# Fitting a nanobody to the helices of a bacterial isomerase

A glutamine stands out from a helix of 5-carboxymethyl-2-hydroxymuconate isomerase from Photobacterium, and the starting nanobody surrounds it with hydrogen bonds and packed side chains. This enzyme is our target. Every structure and binding effect described here comes from computation, not from measurement.

Target sequence: MPHLKLEFADPVAERVNVAALLEDLHQSLLTCGVFEPASVKSRAYPCHQWQVGEGGDAHNFIHLELALLSGRDNDCKRGLAERLMPLLEQHAASIDSLTIEIRDMESETYLKSKR

Starting nanobody: QVKLQESGGGLVQPGGSLRLSCASSVPVSSLVAMGWYRQAPGKQRELVAGIFKKNRTNYADSVKGRFTISRDDAKNTVFLQMNSLTTEDTAVYYCNALDDYPGKIDKYWGQGTQVTVSS

Residues are numbered sequentially along each chain, not by an antibody scheme. That glutamine is the target's Gln90, which takes hydrogen bonds from the binder's Tyr37 and Asn96. Nearby, the binder's CDR3 loop lies over the target's Arg83, Pro86 and Leu87, while CDR2 reaches a second helix at Glu23. All substitutions are in the binder, and each design is built on the running best and compared with it.

## Design 1: G103L and K104E

In CDR3, Gly103 grazes the target's Cys32 and Arg83, and Lys104 also brushes Arg83. Replacing both is predicted to impair binding severely. The variant has no reliable pose, and the effects of added bulk and reversed charge cannot be separated.

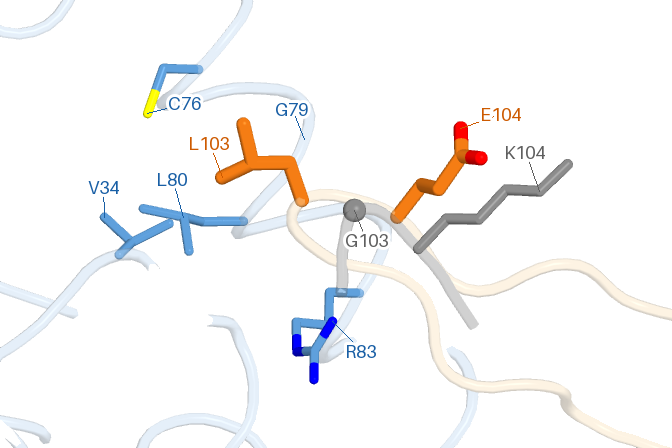
G103L and K104E near the target's Val34, Leu80 and Arg83, with old side chains in gray, new ones in orange and target residues in blue. These views use one predicted model apiece and draw its polar contacts as dashes; the text follows the consensus of the predictions, so the two can differ.

## Design 2: K53R and G103L

Lys53 in CDR2 only skims the target's Asp24, and Gly103 lies loosely by its Cys32 and Arg83. Together, the substitutions are predicted to improve binding, and both join the running best.

Arg53 forms a salt bridge with Asp24 and packs against both it and the target's Gln27. Leu103 makes only faint contact, while the binder's Lys107 gains a salt bridge to the target's Glu89. The arginine's contacts are suggestive, but this pair cannot settle the credit.

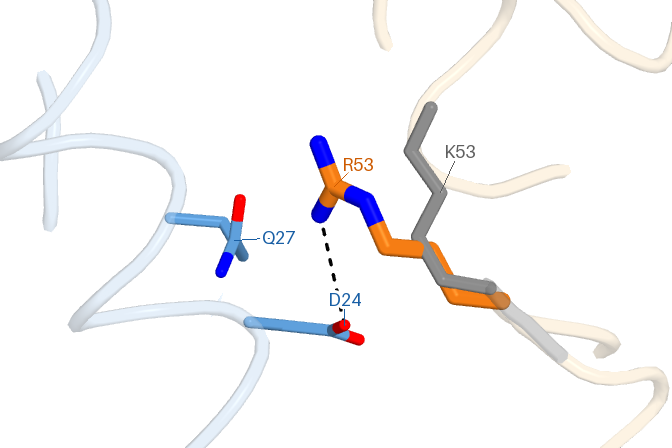
K53R beside the target's Asp24 and Gln27.

## Design 3: F52L and L103F

Phe52 in CDR2 rests on the target's Gln90 and His91, while Leu103 grazes its Cys32, Gly79 and Arg83. Swapping the two residue types is predicted to impair binding greatly. No dependable pose emerges, and either substitution could be responsible.

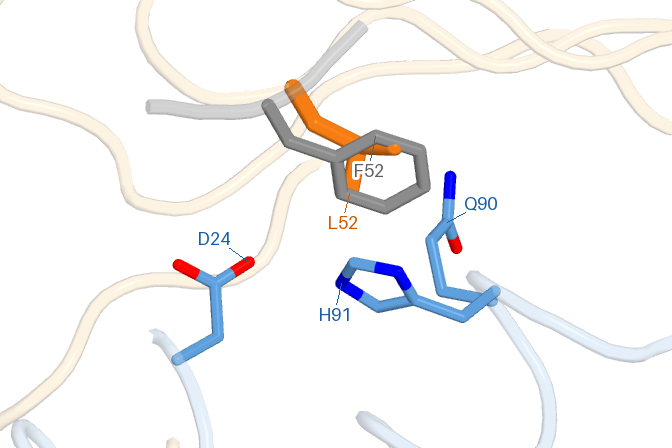
F52L near the target's Asp24, Gln90 and His91.

## Design 4: P102G

Pro102 in CDR3 makes slight contact with the target's Cys32 and Arg83. Glycine is predicted to improve binding and is carried forward.

The backbones of Gly102 and Leu103 now hydrogen-bond to Arg83, though the binder's Tyr101 gives up its own such bond and its Val32 stops packing on the target's Leu87. Without proline's ring, the loop can probably turn more closely around the arginine.

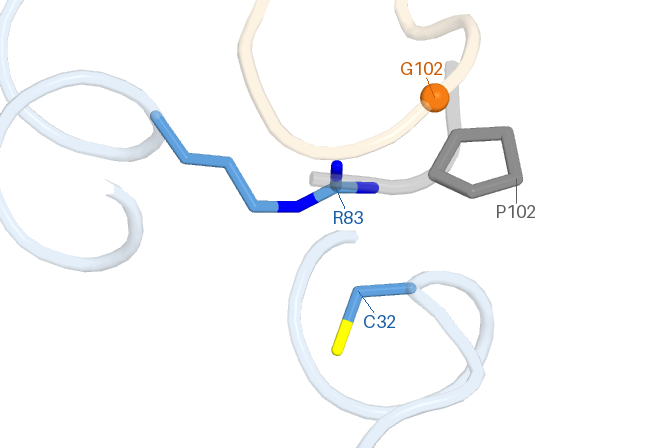
P102G next to the target's Cys32 and Arg83.

## Design 5: I105L

Ile105 in CDR3 packs against the target's Arg83, Pro86 and Leu87. With leucine, predicted binding is essentially unchanged, so the running best keeps isoleucine.

Leu105 holds on to Arg83 and Leu87 but loses Pro86, and some packing appears elsewhere. This patch seems to accept either shape of hydrophobic side chain.

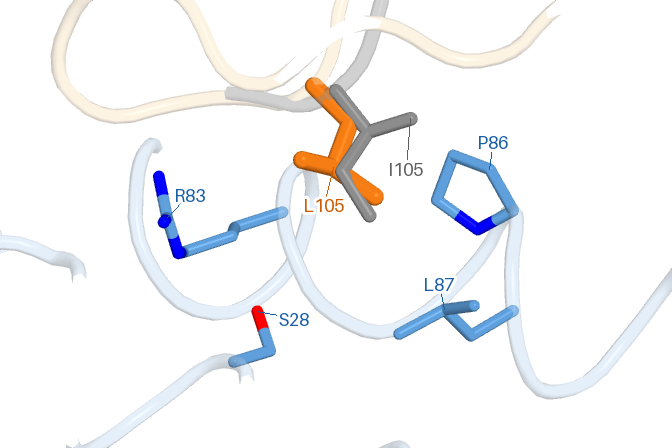
I105L among the target's Ser28, Arg83, Pro86 and Leu87.

## Design 6: K104E

Lys104 sits at the edge of the interface, lightly touching the target's Glu82 and Arg83. Reversing its charge is predicted to impair binding, and the lysine stays. Glu104 lands close to Glu82, where repulsion between the carboxylates is the likely cost.

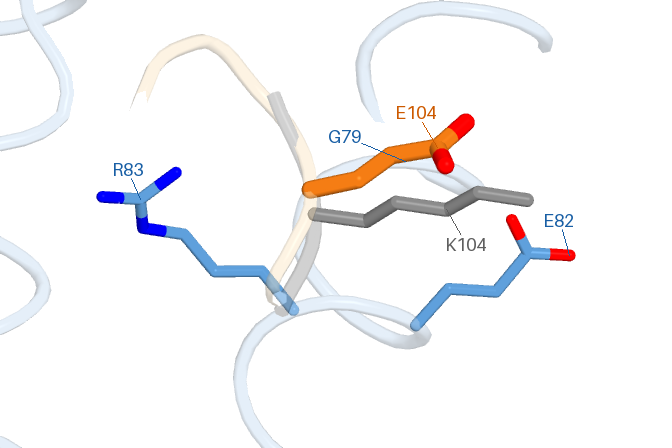
K104E near the target's Gly79, Glu82 and Arg83.

## Design 7: N96F and G102E

In CDR3, Asn96 hydrogen-bonds to the target's Gln90, and the backbone of Gly102 to its Arg83. This combination is predicted to impair binding sharply and yields no trustworthy pose. Phenylalanine cannot make asparagine's side-chain hydrogen bond, and glutamate may restrict the turn, but their shares of the loss are unknown.

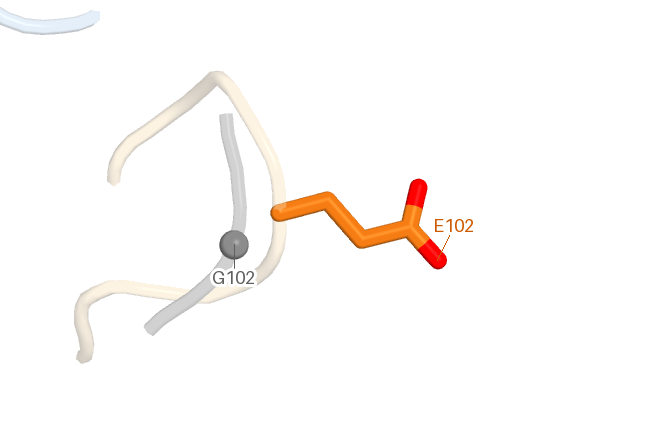
G102E, with no target residue close enough to be drawn.

## Design 8: R53K

Arg53 packs against the target's Asp24 and Gln27 and forms a salt bridge with the aspartate. Going back to lysine is predicted to impair binding, so arginine remains.

Lys53 hardly reaches either residue. This isolates a benefit of the arginine from design 2: positive charge alone seems insufficient, and the longer reach and flat guanidinium group probably matter.

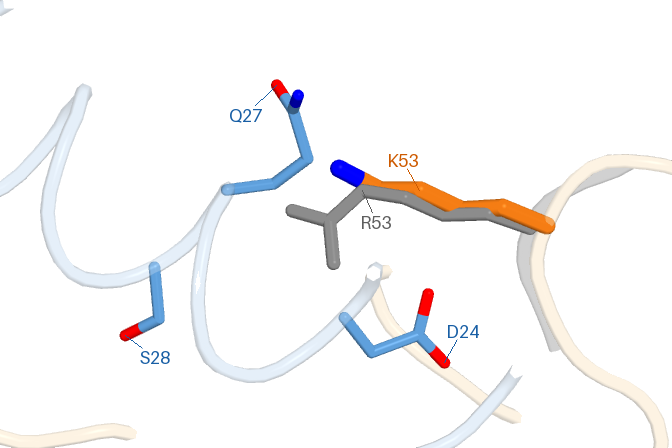
R53K facing the target's Asp24, Gln27 and Ser28.

## Design 9: L98P and K107G

Leu98 in CDR3 covers the target's Pro86, Leu87 and Gln90. Lys107 also packs on Pro86 and pairs with the target's Glu89. The two substitutions are predicted to impair binding heavily, leaving no credible pose. Both remove contact surface and could reshape the loop, so neither can be singled out.

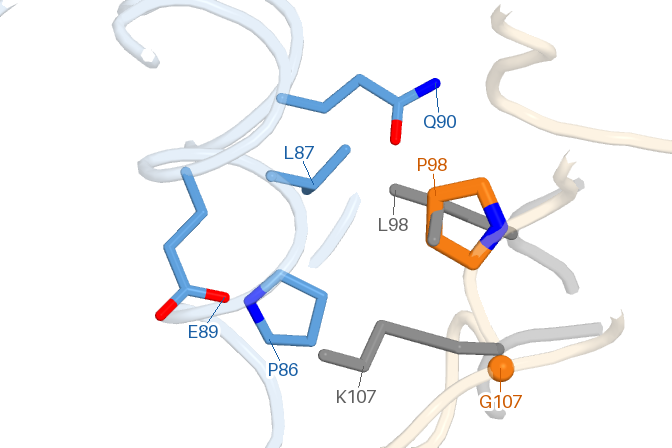
L98P and K107G, laid onto the earlier design's pose, by the target's Pro86, Leu87, Glu89 and Gln90.

## Design 10: G35L

Gly35 in CDR1 just touches the target's Gln90. Leucine here is predicted to impair binding by a wide margin, and the complex cannot be modelled with confidence. The glycine may be leaving space that Gln90 or neighboring binder side chains need.

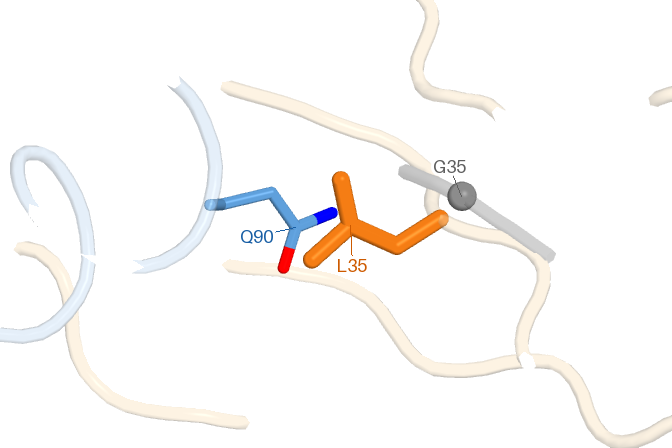
G35L, laid onto the earlier design's pose, beside the target's Gln90.

## Design 11: F52V

Phe52 lays its ring against the target's Gln90 and His91. A change to valine is predicted to impair binding severely. There is no reliable pose to inspect, but a short, branched side chain probably cannot cover the same surface.

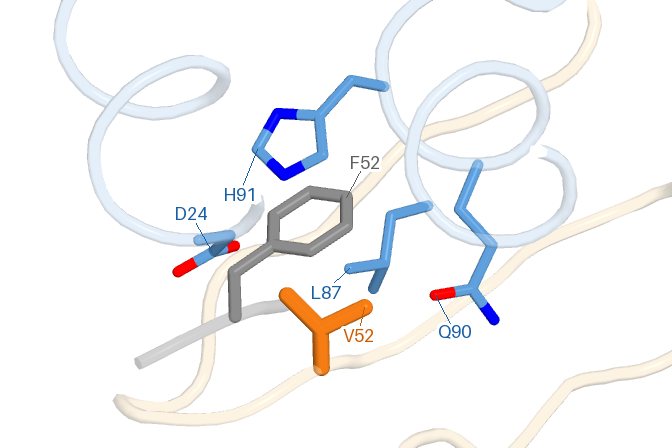
F52V near the target's Asp24, Leu87, Gln90 and His91.

## Design 12: L103F

Leu103 engages the target's Arg83 through a backbone hydrogen bond. Phenylalanine is predicted to improve binding and enters the running best.

Phe103 keeps that bond and adds packing against the target's Val34, Gly79 and Leu80. The larger ring appears to reach a nonpolar patch that leucine leaves mostly uncovered. The result also points toward F52L as the trouble in design 3.

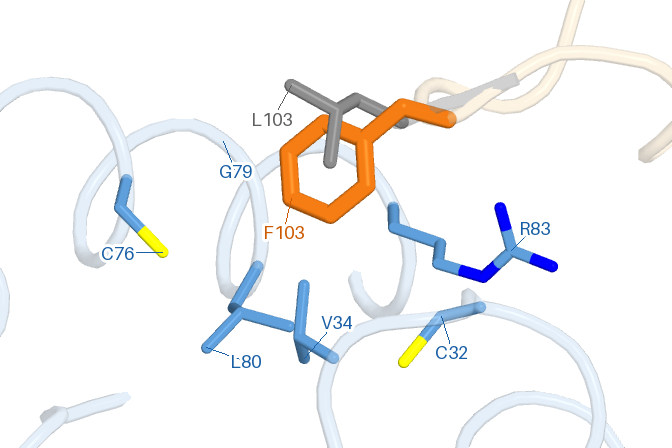
L103F among the target's Cys32, Val34, Cys76, Gly79, Leu80 and Arg83.

## Design 13: K104E

In the current running best, Lys104 forms a salt bridge with the target's Glu82. Glutamate is again predicted to impair binding and is not kept.

Glu104 merely brushes the target's Arg83, and the binder's Asp100 loses a hydrogen bond to the target's Thr31. Both tests suggest that Glu82 favors a positive neighbor over a negative one.

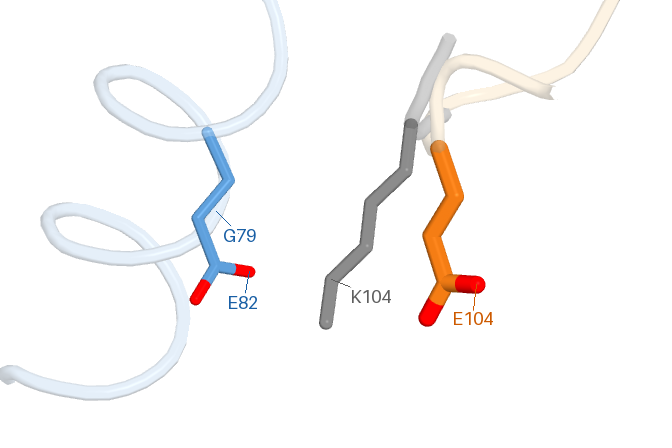
K104E by the target's Gly79 and Glu82.

## Design 14: F52L

Phe52 still packs on the target's Gln90 and His91. On its own, leucine is predicted to impair binding greatly.

Leu52 keeps both partners, and the binder's Ala33 gains contact with Gln90. However, Arg53 stops packing on the target's Asp24 and Gln27, and Leu98 loses the target's Leu87. The ring may therefore help seat the surrounding interface.

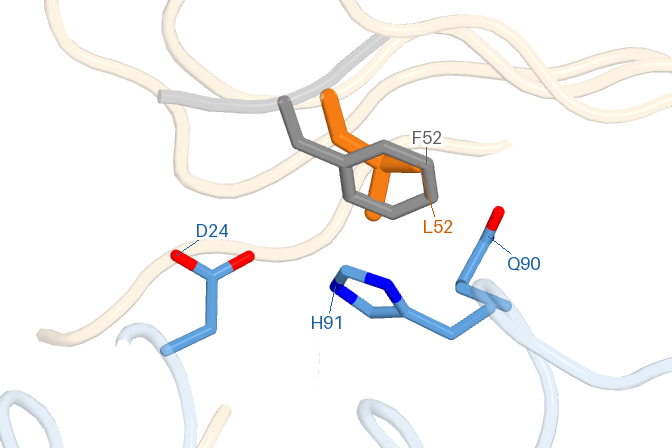
F52L with the target's Asp24, Gln90 and His91.

## Design 15: R53S

Arg53 lies across the target's Asp24 and Gln27, making its salt bridge to Asp24. Shortening it to serine is predicted to impair binding steeply.

Ser53 manages a hydrogen bond to Asp24, but the packing and charge pairing are gone. The loss exceeds that seen with lysine, which suggests that both length and charge count.

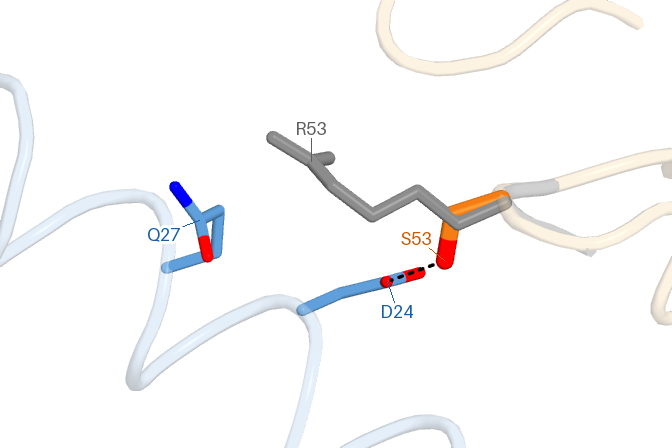
R53S opposite the target's Asp24 and Gln27.

## Design 16: V32P

The binder's Val32, in CDR1, grazes the target's Leu87. Proline is predicted to improve binding, and this design becomes the running best.

Pro32 touches Leu87 just as lightly, and the binder's Asp100 loses its hydrogen bond to the target's Thr31. The contacts do not explain the gain, though proline might steady the loop.

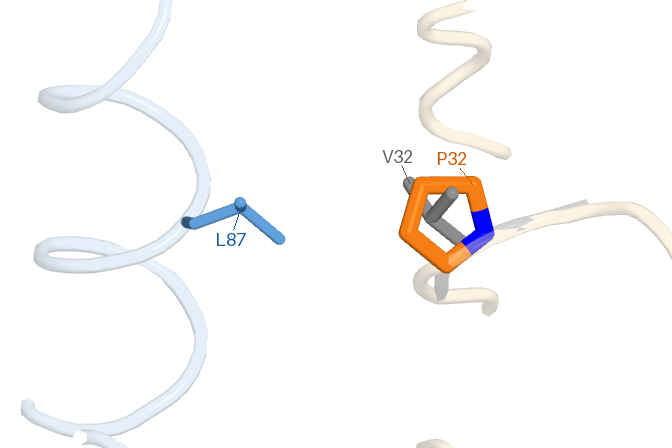
V32P near the target's Leu87.

## Design 17: R56P

Arg56 in CDR2 packs on the target's Ala20 and forms a salt bridge with its Glu23. Putting proline here is predicted to impair binding severely.

Pro56 keeps the Ala20 contact but cannot pair with Glu23, and Arg53 loses its salt bridge and packing too. Proline probably distorts CDR2 as well as removing a charge.

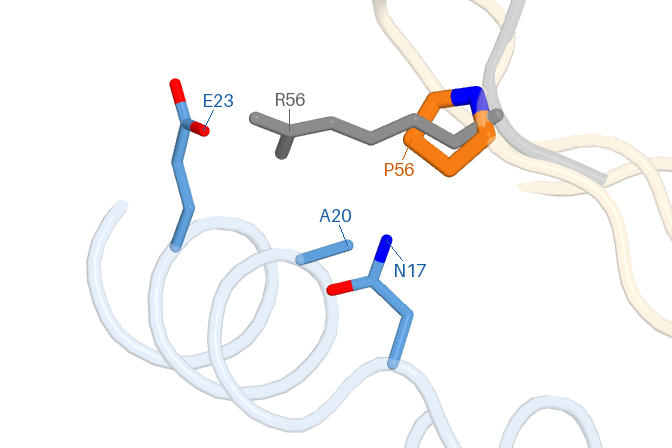
R56P alongside the target's Asn17, Ala20 and Glu23.

## Design 18: G102I

Gly102 offers a backbone hydrogen bond to the target's Arg83. Isoleucine is predicted to impair binding by a large amount.

Ile102 only skims the target's Cys32 and Arg83. The binder's Asp100 loses its backbone bond to Arg83, and Phe103 slips off the target's Gly79 and Leu80. Tyr101 regains its bond to Arg83 and Lys107 its bridge to the target's Glu89, apparently too little to compensate. Like proline, isoleucine may hinder a turn that glycine makes easily.

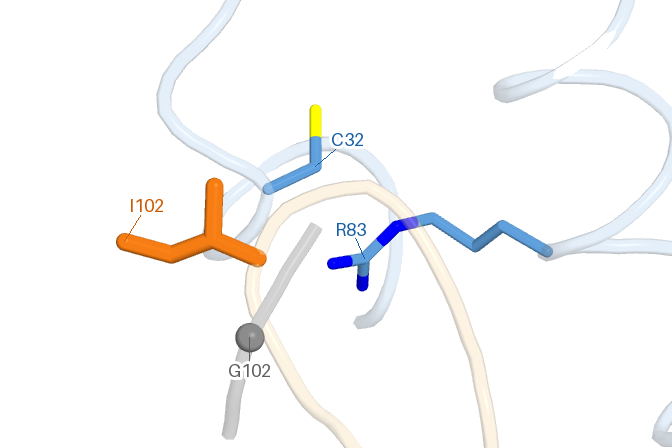
G102I close to the target's Cys32 and Arg83.

## Design 19: F52N

Phe52 presents a broad aromatic face to the target's Gln90 and His91. Asparagine is predicted to impair binding sharply and gives no convincing pose. A small polar side chain seems no better a replacement for the ring than valine or leucine.

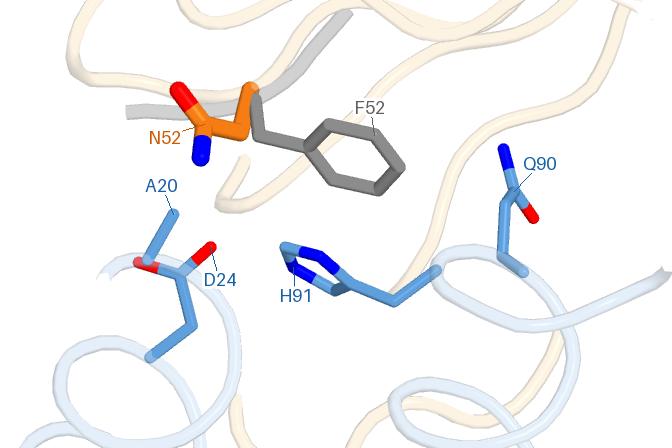
F52N, laid onto the earlier design's pose, near the target's Ala20, Asp24, Gln90 and His91.

## What the target wants

The best design overall is design 16, which carries V32P, K53R, P102G and G103F relative to the start. Its interface is modelled with confidence, and it is predicted to bind far better than the starting nanobody.

Final nanobody: QVKLQESGGGLVQPGGSLRLSCASSVPVSSLPAMGWYRQAPGKQRELVAGIFRKNRTNYADSVKGRFTISRDDAKNTVFLQMNSLTTEDTAVYYCNALDDYGFKIDKYWGQGTQVTVSS

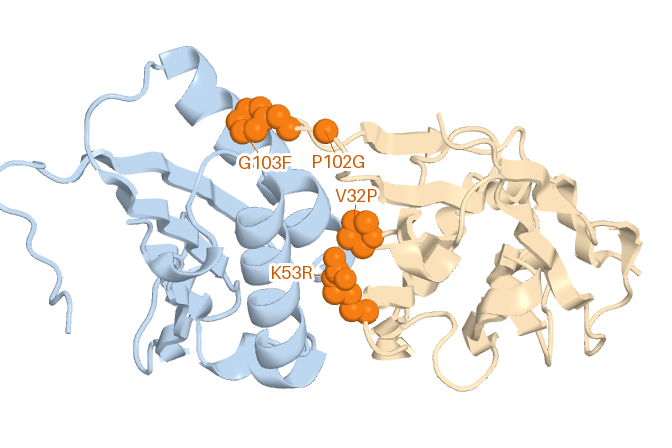
The final complex, with the target in pale blue, the binder in pale orange and the side chains that differ from the start as orange spheres.

Around the target's Gln90 and His91, the predictions favor phenylalanine at binder position 52 and glycine over leucine at 35. The binder's Tyr37, Asn58 and Asn96 supply hydrogen bonds here and Leu98 adds packing, though none is tested alone.

Along the helix bearing the target's Glu23 and Asp24, they favor long, positive side chains: arginine at binder positions 53 and 56, with the untested Lys54 also pairing with Glu23.

At the target's Arg83, the binder's Asp100 provides a salt bridge, and the preferred CDR3 has a glycine at 102 that bonds through its backbone. Phenylalanine at 103 covers the target's Val34, Gly79 and Leu80, lysine at 104 meets its Glu82, and either isoleucine or leucine serves at 105. Proline at binder position 32 is also favored, for reasons that remain unclear.

The predictions argue against smaller, nonaromatic side chains at binder position 52, shorter ones at 53, proline at 56, proline or isoleucine at 102, and a negative charge at 104.